Side-chain swaps in a minibinder against a phage protein

The target is a phage protein from Gammaproteobacteria.

Target sequence, possibly a single domain: MTEFWVIDTKVKVSPESSYEQDGSEWYYGRSVVPARSVEEAIQLLSRSLKAKHVYIENILAVINYDHQNWNSVDDEQYKTTESYEKSKEKNDVVTAVLASGLYLEAE

Starting binder sequence: SSSSKVQIRVEKSKDGNELIVTVIPLEGFDADQAIRAIISLLKFFGMTRASIFFQEEVPEEDREKITDAVKKFLESQ

Structure prediction before any mutation:
Amino acid sequence: MTEFWVIDTKVKVSPESSYEQDGSEWYYGRSVVPARSVEEAIQLLSRSLKAKHVYIENILAVINYDHQNWNSVDDEQYKTTESYEKSKEKNDVVTAVLASGLYLEAE
Amino acid sequence: SSSSKVQIRVEKSKDGNELIVTVIPLEGFDADQAIRAIISLLKFFGMTRASIFFQEEVPEEDREKITDAVKKFLESQ
């Protein structure tokens, strides 16, 4: 049975990546991953990001997505439900826009 | 076909060798799924140590099960 996993990451973005970069050492992303297990989800996410020249430095959270009970406050900040719907439709990893560490740390 | 409910927050120690996790029980919490997630992270990062913290709602029996399983995994490496 396929489940959906929400995984928060701290990443490095290689210069070759098409992701927007502002010179920050670190970027932060949230991904929704369709997988049969948490083990599979972590591996699929890593491969998906690596293909985009994004490399996981840390995993910051691992959450089993529950659409029926997902927090509506999250949708204002992270739009996780939107990413879930895209992930379900495509049966693929969906990674949100990467937030710059310089922006987050500078406030 | 049951859904296992897990949420963990994760940090890495300054030396990069210790996984620091906080287990947060969602409705339908399953200690075995938390164990799988923690061990998967240990393998993914190649870490040799773990510190495991629990939110108050996690039953003592589950805390012991998770701690013992992760300790056993690390000792087997």
């Amino acid at each position: 049975m396929t489940e959906f996993w929400v995984i928060d990451t701290k990443v490095k973005v290689s210069p070759e990546s098409s992701y927007e970069q502002d010179g920050s050492e670190w970027y932060y992303g949230r991904s929704v991953v369709p997988a049969r297990s948490v083990e599979e989800a972590i591996q699929l996410l890593s491969r998906s990001l690596k293909a985009k020249h994004v490399y996981i430095e840390n995993i910051l959270a691992v959450i089993n997505y529950d659409h029926q009970n997902w927090n509506s406050v999250d949708d204002e900040q992270y739009k996780t439900t939107e990413s879930y719907e895209k992930s379900k439709e495509k049966n693929d990893v969906v990674t949100a826009v990467l937030a710059s560490g310089l922006y987050l740390e500078a406030e | 076909s049951s859904s296992s409910k897990v949420q963990i927050r994760v940090e890495k120690s300054k030396d990069g060798n210790e996984l620091i996790v906080t287990v947060i029980p969602l409705e339908g919490f399953d200690a075995d799924q938390a164990i799988r997630a923690i061990i998967s992270l240990l393998k993914f990062f190649g870490m040799t140590r773990a510190s495991i913290f629990f939110q108050e709602e996690v039953p003592e029996e589950d805390r012991e099960k998770i701690t013992d399983a992760v300790k056993k995994f690390l000792e087997s490496q």

All structures and binding outcomes described here are computed, and none has been measured.

1. Swapping the binder's S to F at position 1, R to N at position 36 and S to K at position 40 gives a mutant predicted to bind far worse than the start. In the starting helix, R36 and S40 both rest against target E39, with R36 forming a salt bridge, while loop residue S1 has no lasting contact. Neutral asparagine cannot keep that bridge, but the mutant cannot be placed reliably on the target, so the cause is uncertain. The start remains the incumbent.

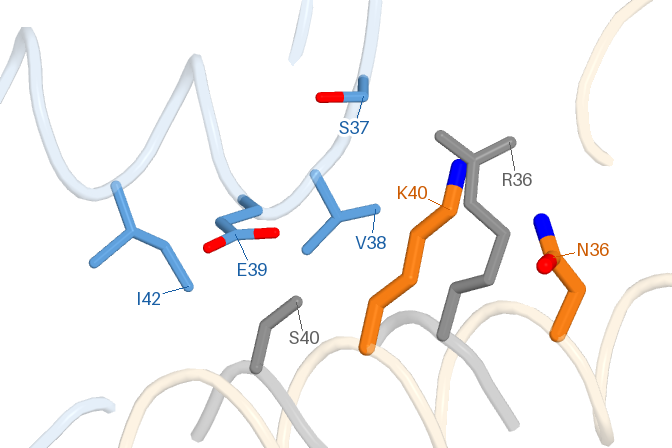
R to N at position 36 and S to K at position 40, with old side chains gray, new ones orange, and target V38, E39 and I42 blue. Only one of the repeated predictions is pictured each time, with dashes for its possible hydrogen bonds; a bond that most other predictions lack is treated as absent in the text.

2. With Q to F at position 7 and F to Y at position 45, predicted binding is far worse. The incumbent's strand residue Q7 lies against target I63, and its helix residue F45 against target I56, N58 and I59. A tyrosine hydroxyl may be costly to bury in that largely nonpolar patch, though there is no trustworthy model of the mutant to confirm it.

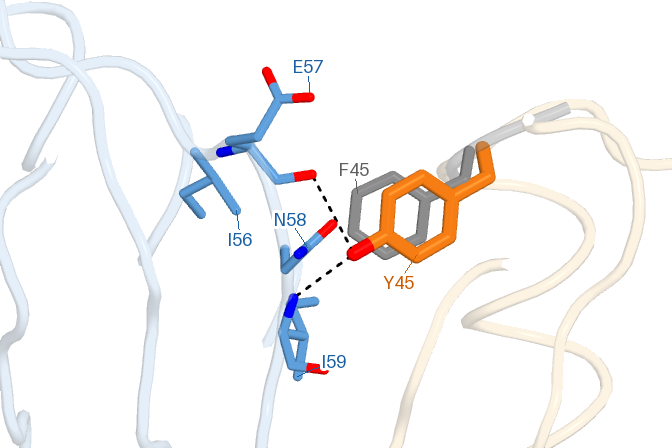
F to Y at position 45, beside target I56, N58 and I59.

3. The mutant with E to P at position 27 and Q to K at position 33 is predicted to bind better and becomes the incumbent. On the binder's helix, Q33 only grazes target E3 and W5, whereas K33 forms a salt bridge with E3 and lies against W5. Lysine suits this pair, offering a positive tip to the acid and a hydrocarbon stem to the ring. Loop position 27 has no stable contact before or after, but proline could stiffen the loop, so neither swap earns sole credit.

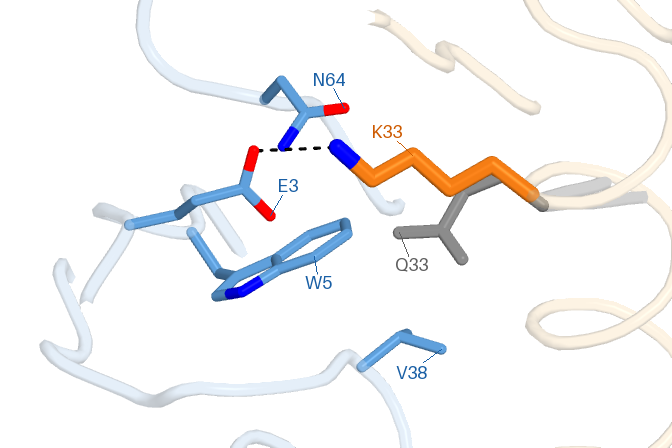
Q to K at position 33, with target E3 and W5.

4. Changing S to N at position 2, S to N at position 3 and S to A at position 40 yields better predicted binding, and all three swaps carry forward. In the binder's opening loop, N2 gains a faint touch on target E3 and N3 stays free. Binder A40 meets target E39 just as serine does. The contacts explain little here, although alanine's preference for helices may contribute.

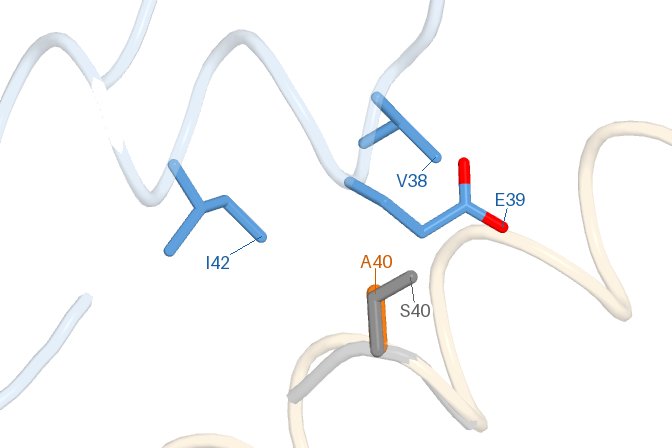
S to A at position 40, near target V38, E39 and I42.

5. Next come N to W at position 2, K to T at position 5 and Q to I at position 7, and the mutant is predicted to bind far worse. Binder K5 hydrogen-bonds to the backbone of target Y65, and binder Q7 to target N69. Both bonds vanish with the shorter threonine and nonpolar isoleucine, and the new tryptophan merely skims N69. Binder V6 and I8 also lose contacts, suggesting that this end of the strand loosens.

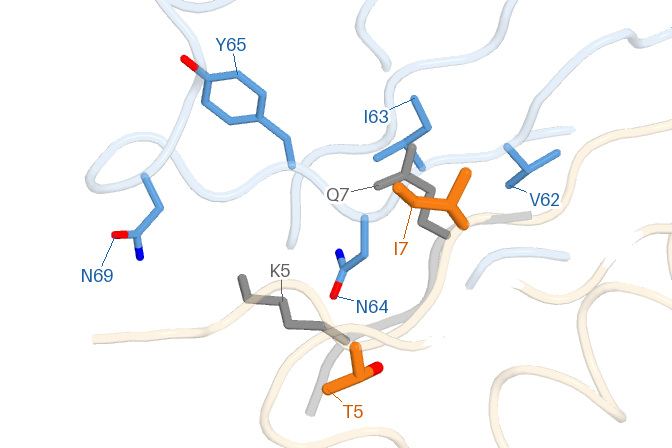
Q to I at position 7 and K to T at position 5, with target I63, N64, Y65 and N69.

6. Predicted binding is far worse after V to K at position 10, F to Y at position 44 and F to L at position 45. Binder V10 sits against target I59 and L60 and pairs with the L60 backbone, while the phenylalanines cover a patch that includes target I42, I56 and I59. No dependable complex emerges, but adding charge and a hydroxyl while removing a ring plausibly spoils this hydrophobic fit.

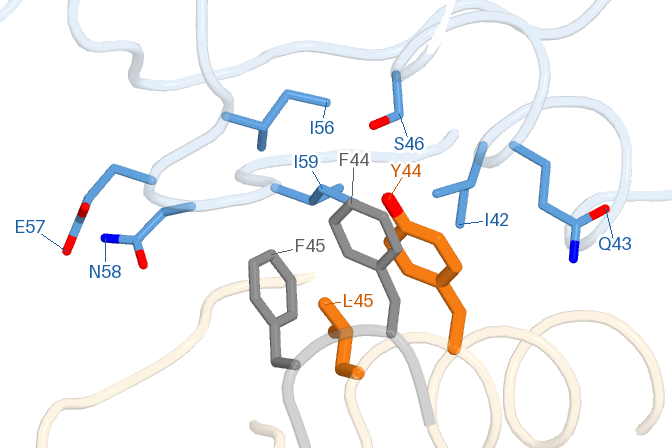
F to Y at position 44 and F to L at position 45, with target I42, S46, I56 and I59.

7. A mutant combining K to N at position 5, V to Y at position 6 and Q to T at position 7 is predicted to bind far worse. Binder V6 nestles against target W5 and pairs backbone to backbone with target N64. The bulkier tyrosine still meets N64 but keeps neither interaction. Hydrogen bonds to target Y65 and N69 also go, and binder K33 leaves target E3 and W5, so the disturbance appears to reach the helix.

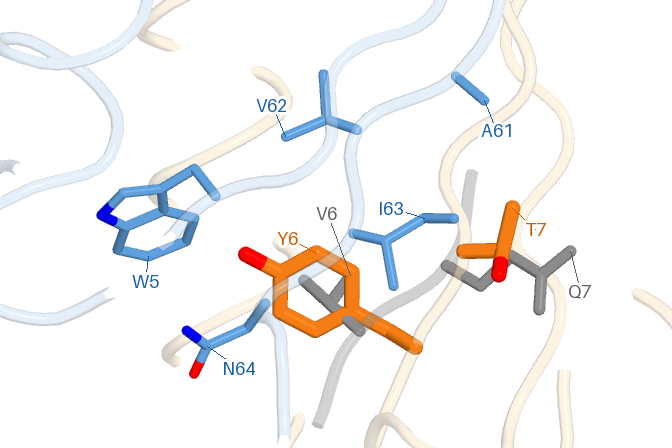
V to Y at position 6 and Q to T at position 7, with the old binder overlaid on the new pose beside target W5, I63 and N64.

8. The swaps Q to D at position 7, R to E at position 9 and A to V at position 37 make predicted binding far worse. Binder V37 reaches target W5 and V62 as well as V38, yet binder V6 and I8 lose their packing against W5 and V62, as though crowded out. The strand also becomes more negative and loses its bond to target N69, and binder F45 leaves target I56. Extra contacts at one position can accompany a poorer fit overall.

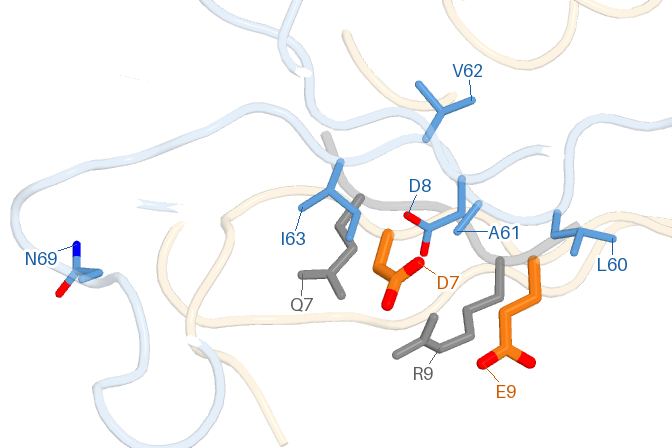
Q to D at position 7 and R to E at position 9, with target D8, L60, I63 and N69.

9. With Q to S at position 7, I to L at position 8 and L to V at position 26, the design is predicted to bind better and takes over as incumbent. Binder L8 preserves the backbone bond to target V62 but not the side-chain packing. Binder S7 gives up the bond to target N69, and loop residue V26 loses leucine's light contacts. These changes do not explain the gain.

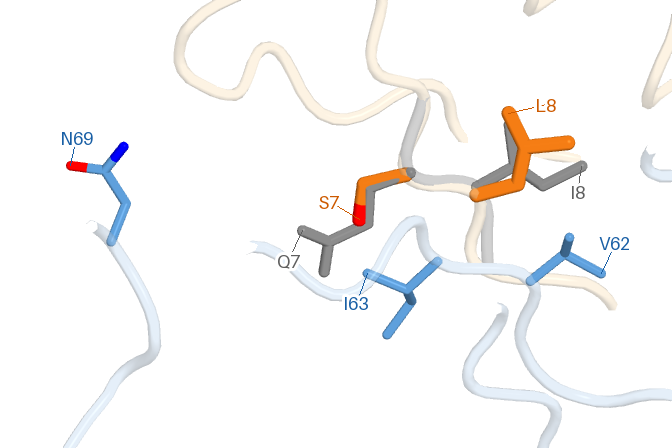
I to L at position 8 and Q to S at position 7, beside target V62, I63 and N69.

10. Introducing K to H at position 5, L to M at position 8 and L to I at position 41 leads to worse predicted binding. Histidine keeps lysine's contacts with target N64 and D66, and methionine adds packing against target V62. However, binder L41 spans target I42, I59 and V62, whereas isoleucine reaches only I59, which binder F44 now loses. Branching closer to the backbone may give the wrong shape for this site.

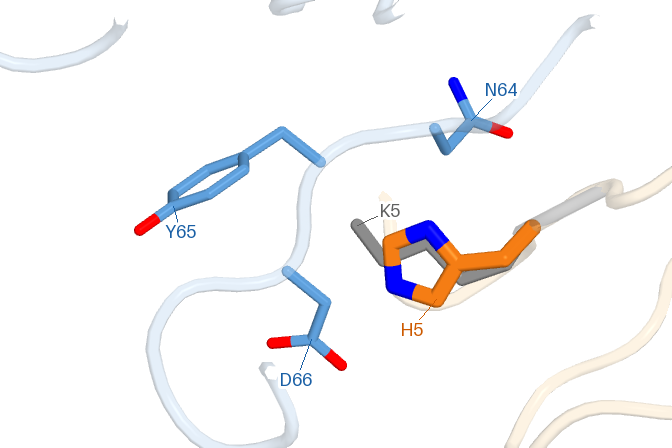
K to H at position 5, with target N64, Y65 and D66.

11. The mutant carrying S to Y at position 4, A to W at position 37 and L to F at position 41 is predicted to bind far worse. Binder S4 is peripheral, but A37 faces target V38 and L41 occupies the middle of the hydrophobic patch. Large rings there could hold the helix away, although no reliable placement is available to check this.

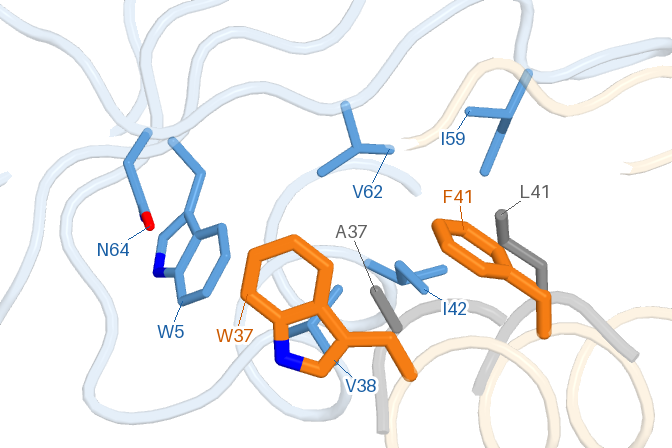
L to F at position 41 and A to W at position 37, among target W5, V38, I42, I59 and V62.

12. After L to M at position 8, K to T at position 33 and R to N at position 36, predicted binding is worse. Methionine again contacts target V62, and threonine stays against target W5. The neutral replacements lose the salt bridges to target E3 and E39, and binder V6 loses a hydrogen bond to target N64. Those losses probably outweigh the added packing.

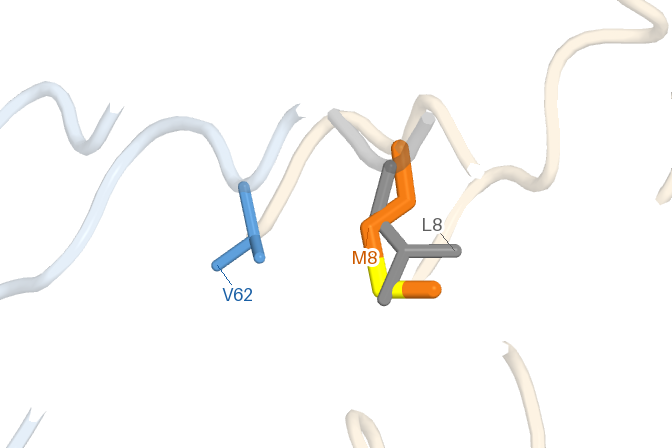
L to M at position 8, next to target V62.

13. Pairing V to H at position 6 with A to L at position 37 gives far worse predicted binding. The incumbent's compact side chains fit against target W5 and V38, respectively. Both replacements are larger and histidine is more polar, so crowding or poor burial is plausible, but the mutant's bound arrangement is unresolved.

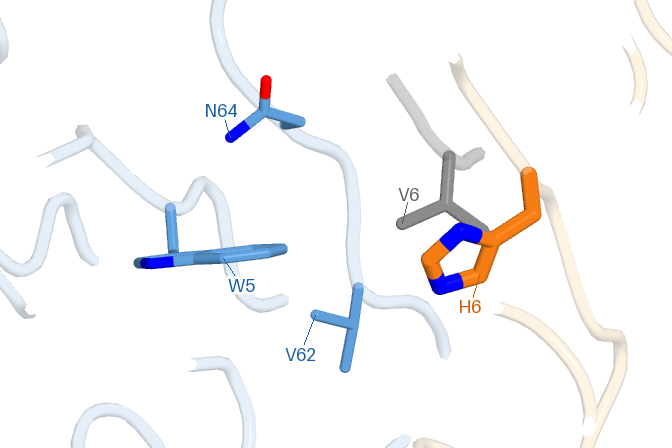
V to H at position 6, with target W5, V62 and N64.

14. A design with N to Q at position 2, V to A at position 10 and L to F at position 41 is predicted to bind far worse. In the incumbent, N2 touches target M1 and V10 covers target I59 and L60. Alanine would cover less, while phenylalanine may overfill leucine's site near target I42. Without a credible pose, these remain inferences.

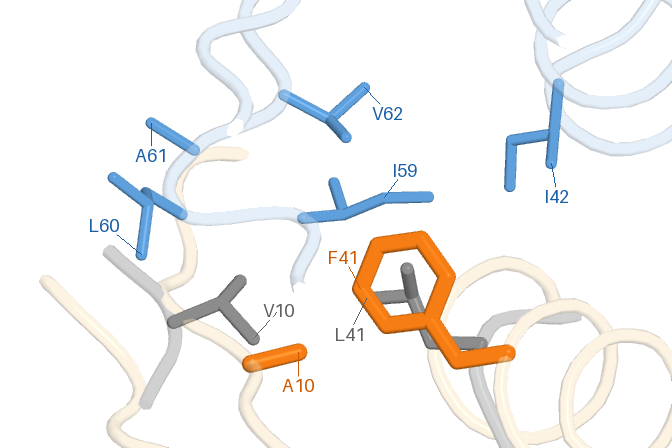
L to F at position 41 and V to A at position 10, with target I42, I59, L60 and V62.

15. Swapping A to H at position 37 and F to R at position 45 leaves predicted binding far worse. These positions face target V38 and the patch around target I56 and I59, where polar or charged groups would shed water with little compensation. That is a likely difficulty, though the mutant has no convincing modelled complex.

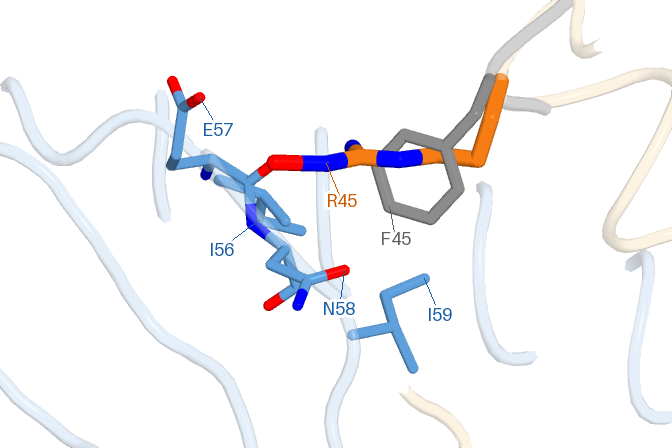
F to R at position 45, beside target I56, E57, N58 and I59.

16. The combination of E to A at position 11, K to I at position 33 and F to Y at position 45 is predicted to bind worse. Binder Y45 hydrogen-bonds to the backbone of target I59 but gives up phenylalanine's packing. Binder I33 loses the bridge to target E3 and only brushes W5, while position 11 stays marginal. Neighbouring residues gain contacts with target I63 and E39 but lose others with N64, and the exchange seems unfavorable.

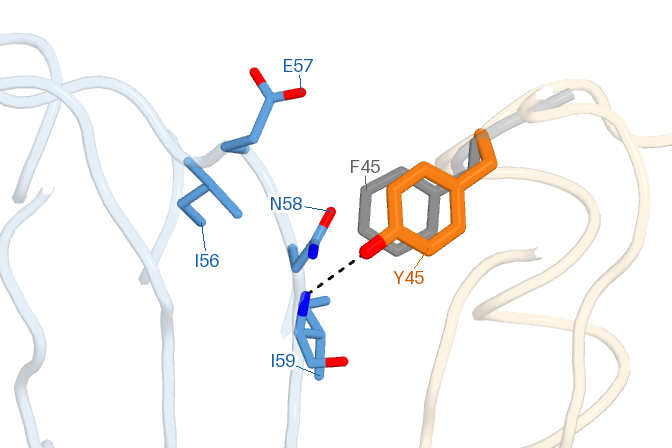
F to Y at position 45, shown with target I56 through I59.

17. For S to D at position 4, E to H at position 11 and L to F at position 41, the prediction is far worse binding. Binder S4 and E11 hardly reach the target, which casts suspicion on losing leucine's fit against target I42, I59 and V62. Every mutant with F41 has lacked a reliable pose, although none tests that swap alone.

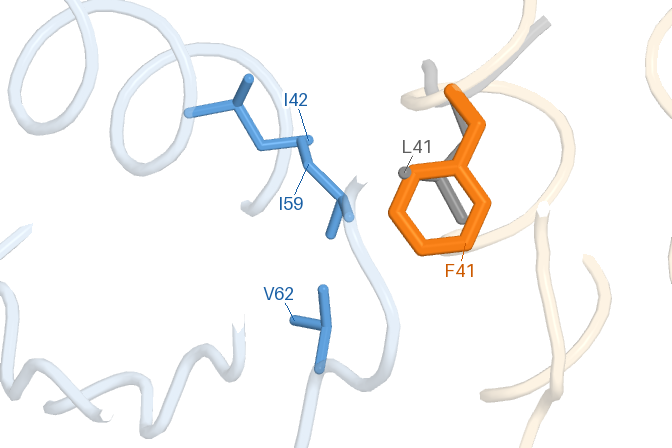
L to F at position 41, facing target I42, I59 and V62.

18. With V to A at position 6 and R to Y at position 36, the mutant is predicted to bind far worse. Alanine loses valine's contact with target W5 and its backbone pairing with target N64, and tyrosine cannot form the salt bridge to target E39. Binder K5, K33 and F45 also lose contacts, suggesting a wider shift.

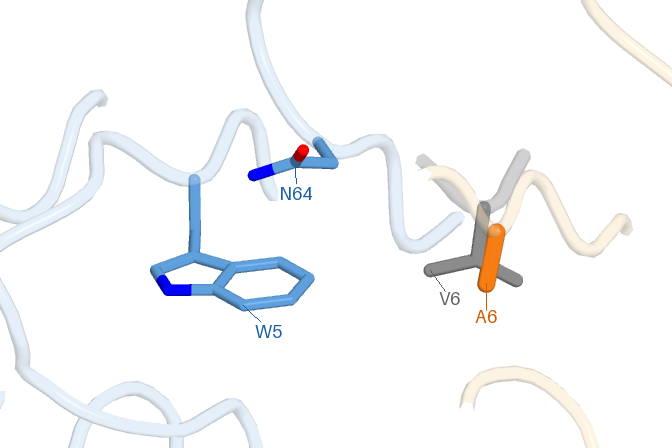
V to A at position 6, with target W5 and N64.

The best design is mutant 9, which accumulates the swaps of mutants 3, 4 and 9. It has a confidently modelled interface and is predicted to bind far better than the start.

Final binder sequence: SNNSKVSLRVEKSKDGNELIVTVIPVPGFDADKAIRAIIALLKFFGMTRASIFFQEEVPEEDREKITDAVKKFLESQ

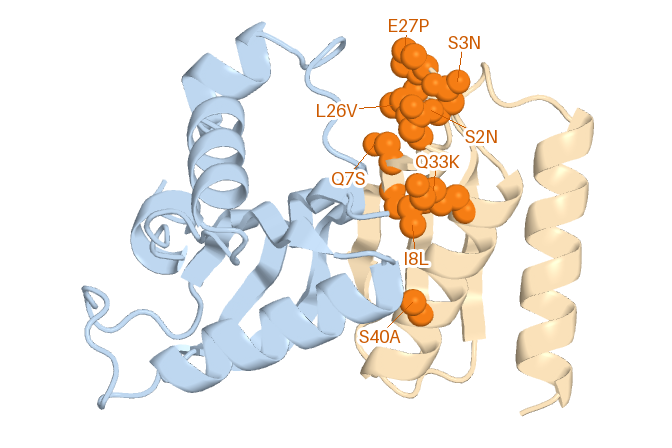
The whole final complex, with the target pale blue, the binder pale orange and side chains that differ from the start as orange spheres.

The predictions favor a binder whose strand pairs, through backbone hydrogen bonds at positions 6, 8 and 10, with target N64, V62 and L60. Valine suits positions 6 and 10, and leucine serves at 8. On the binder's helix, L41, F44 and F45 supply a fitted hydrophobic surface for target I42, I56 and I59, with alanine at 37 and 40 facing target V38 and E39. Around this core, positive side chains at 33 and 36 meet target E3 and E39. Binder K12 likewise pairs with target E57, though it is never varied.

Because the swaps always come in groups, guidance for any single position is tentative. The predictions disfavor resizing binder position 6, enlarging 37, reshaping 41, adding polarity at 10, 44 or 45, and removing the positive charges at 33 or 36.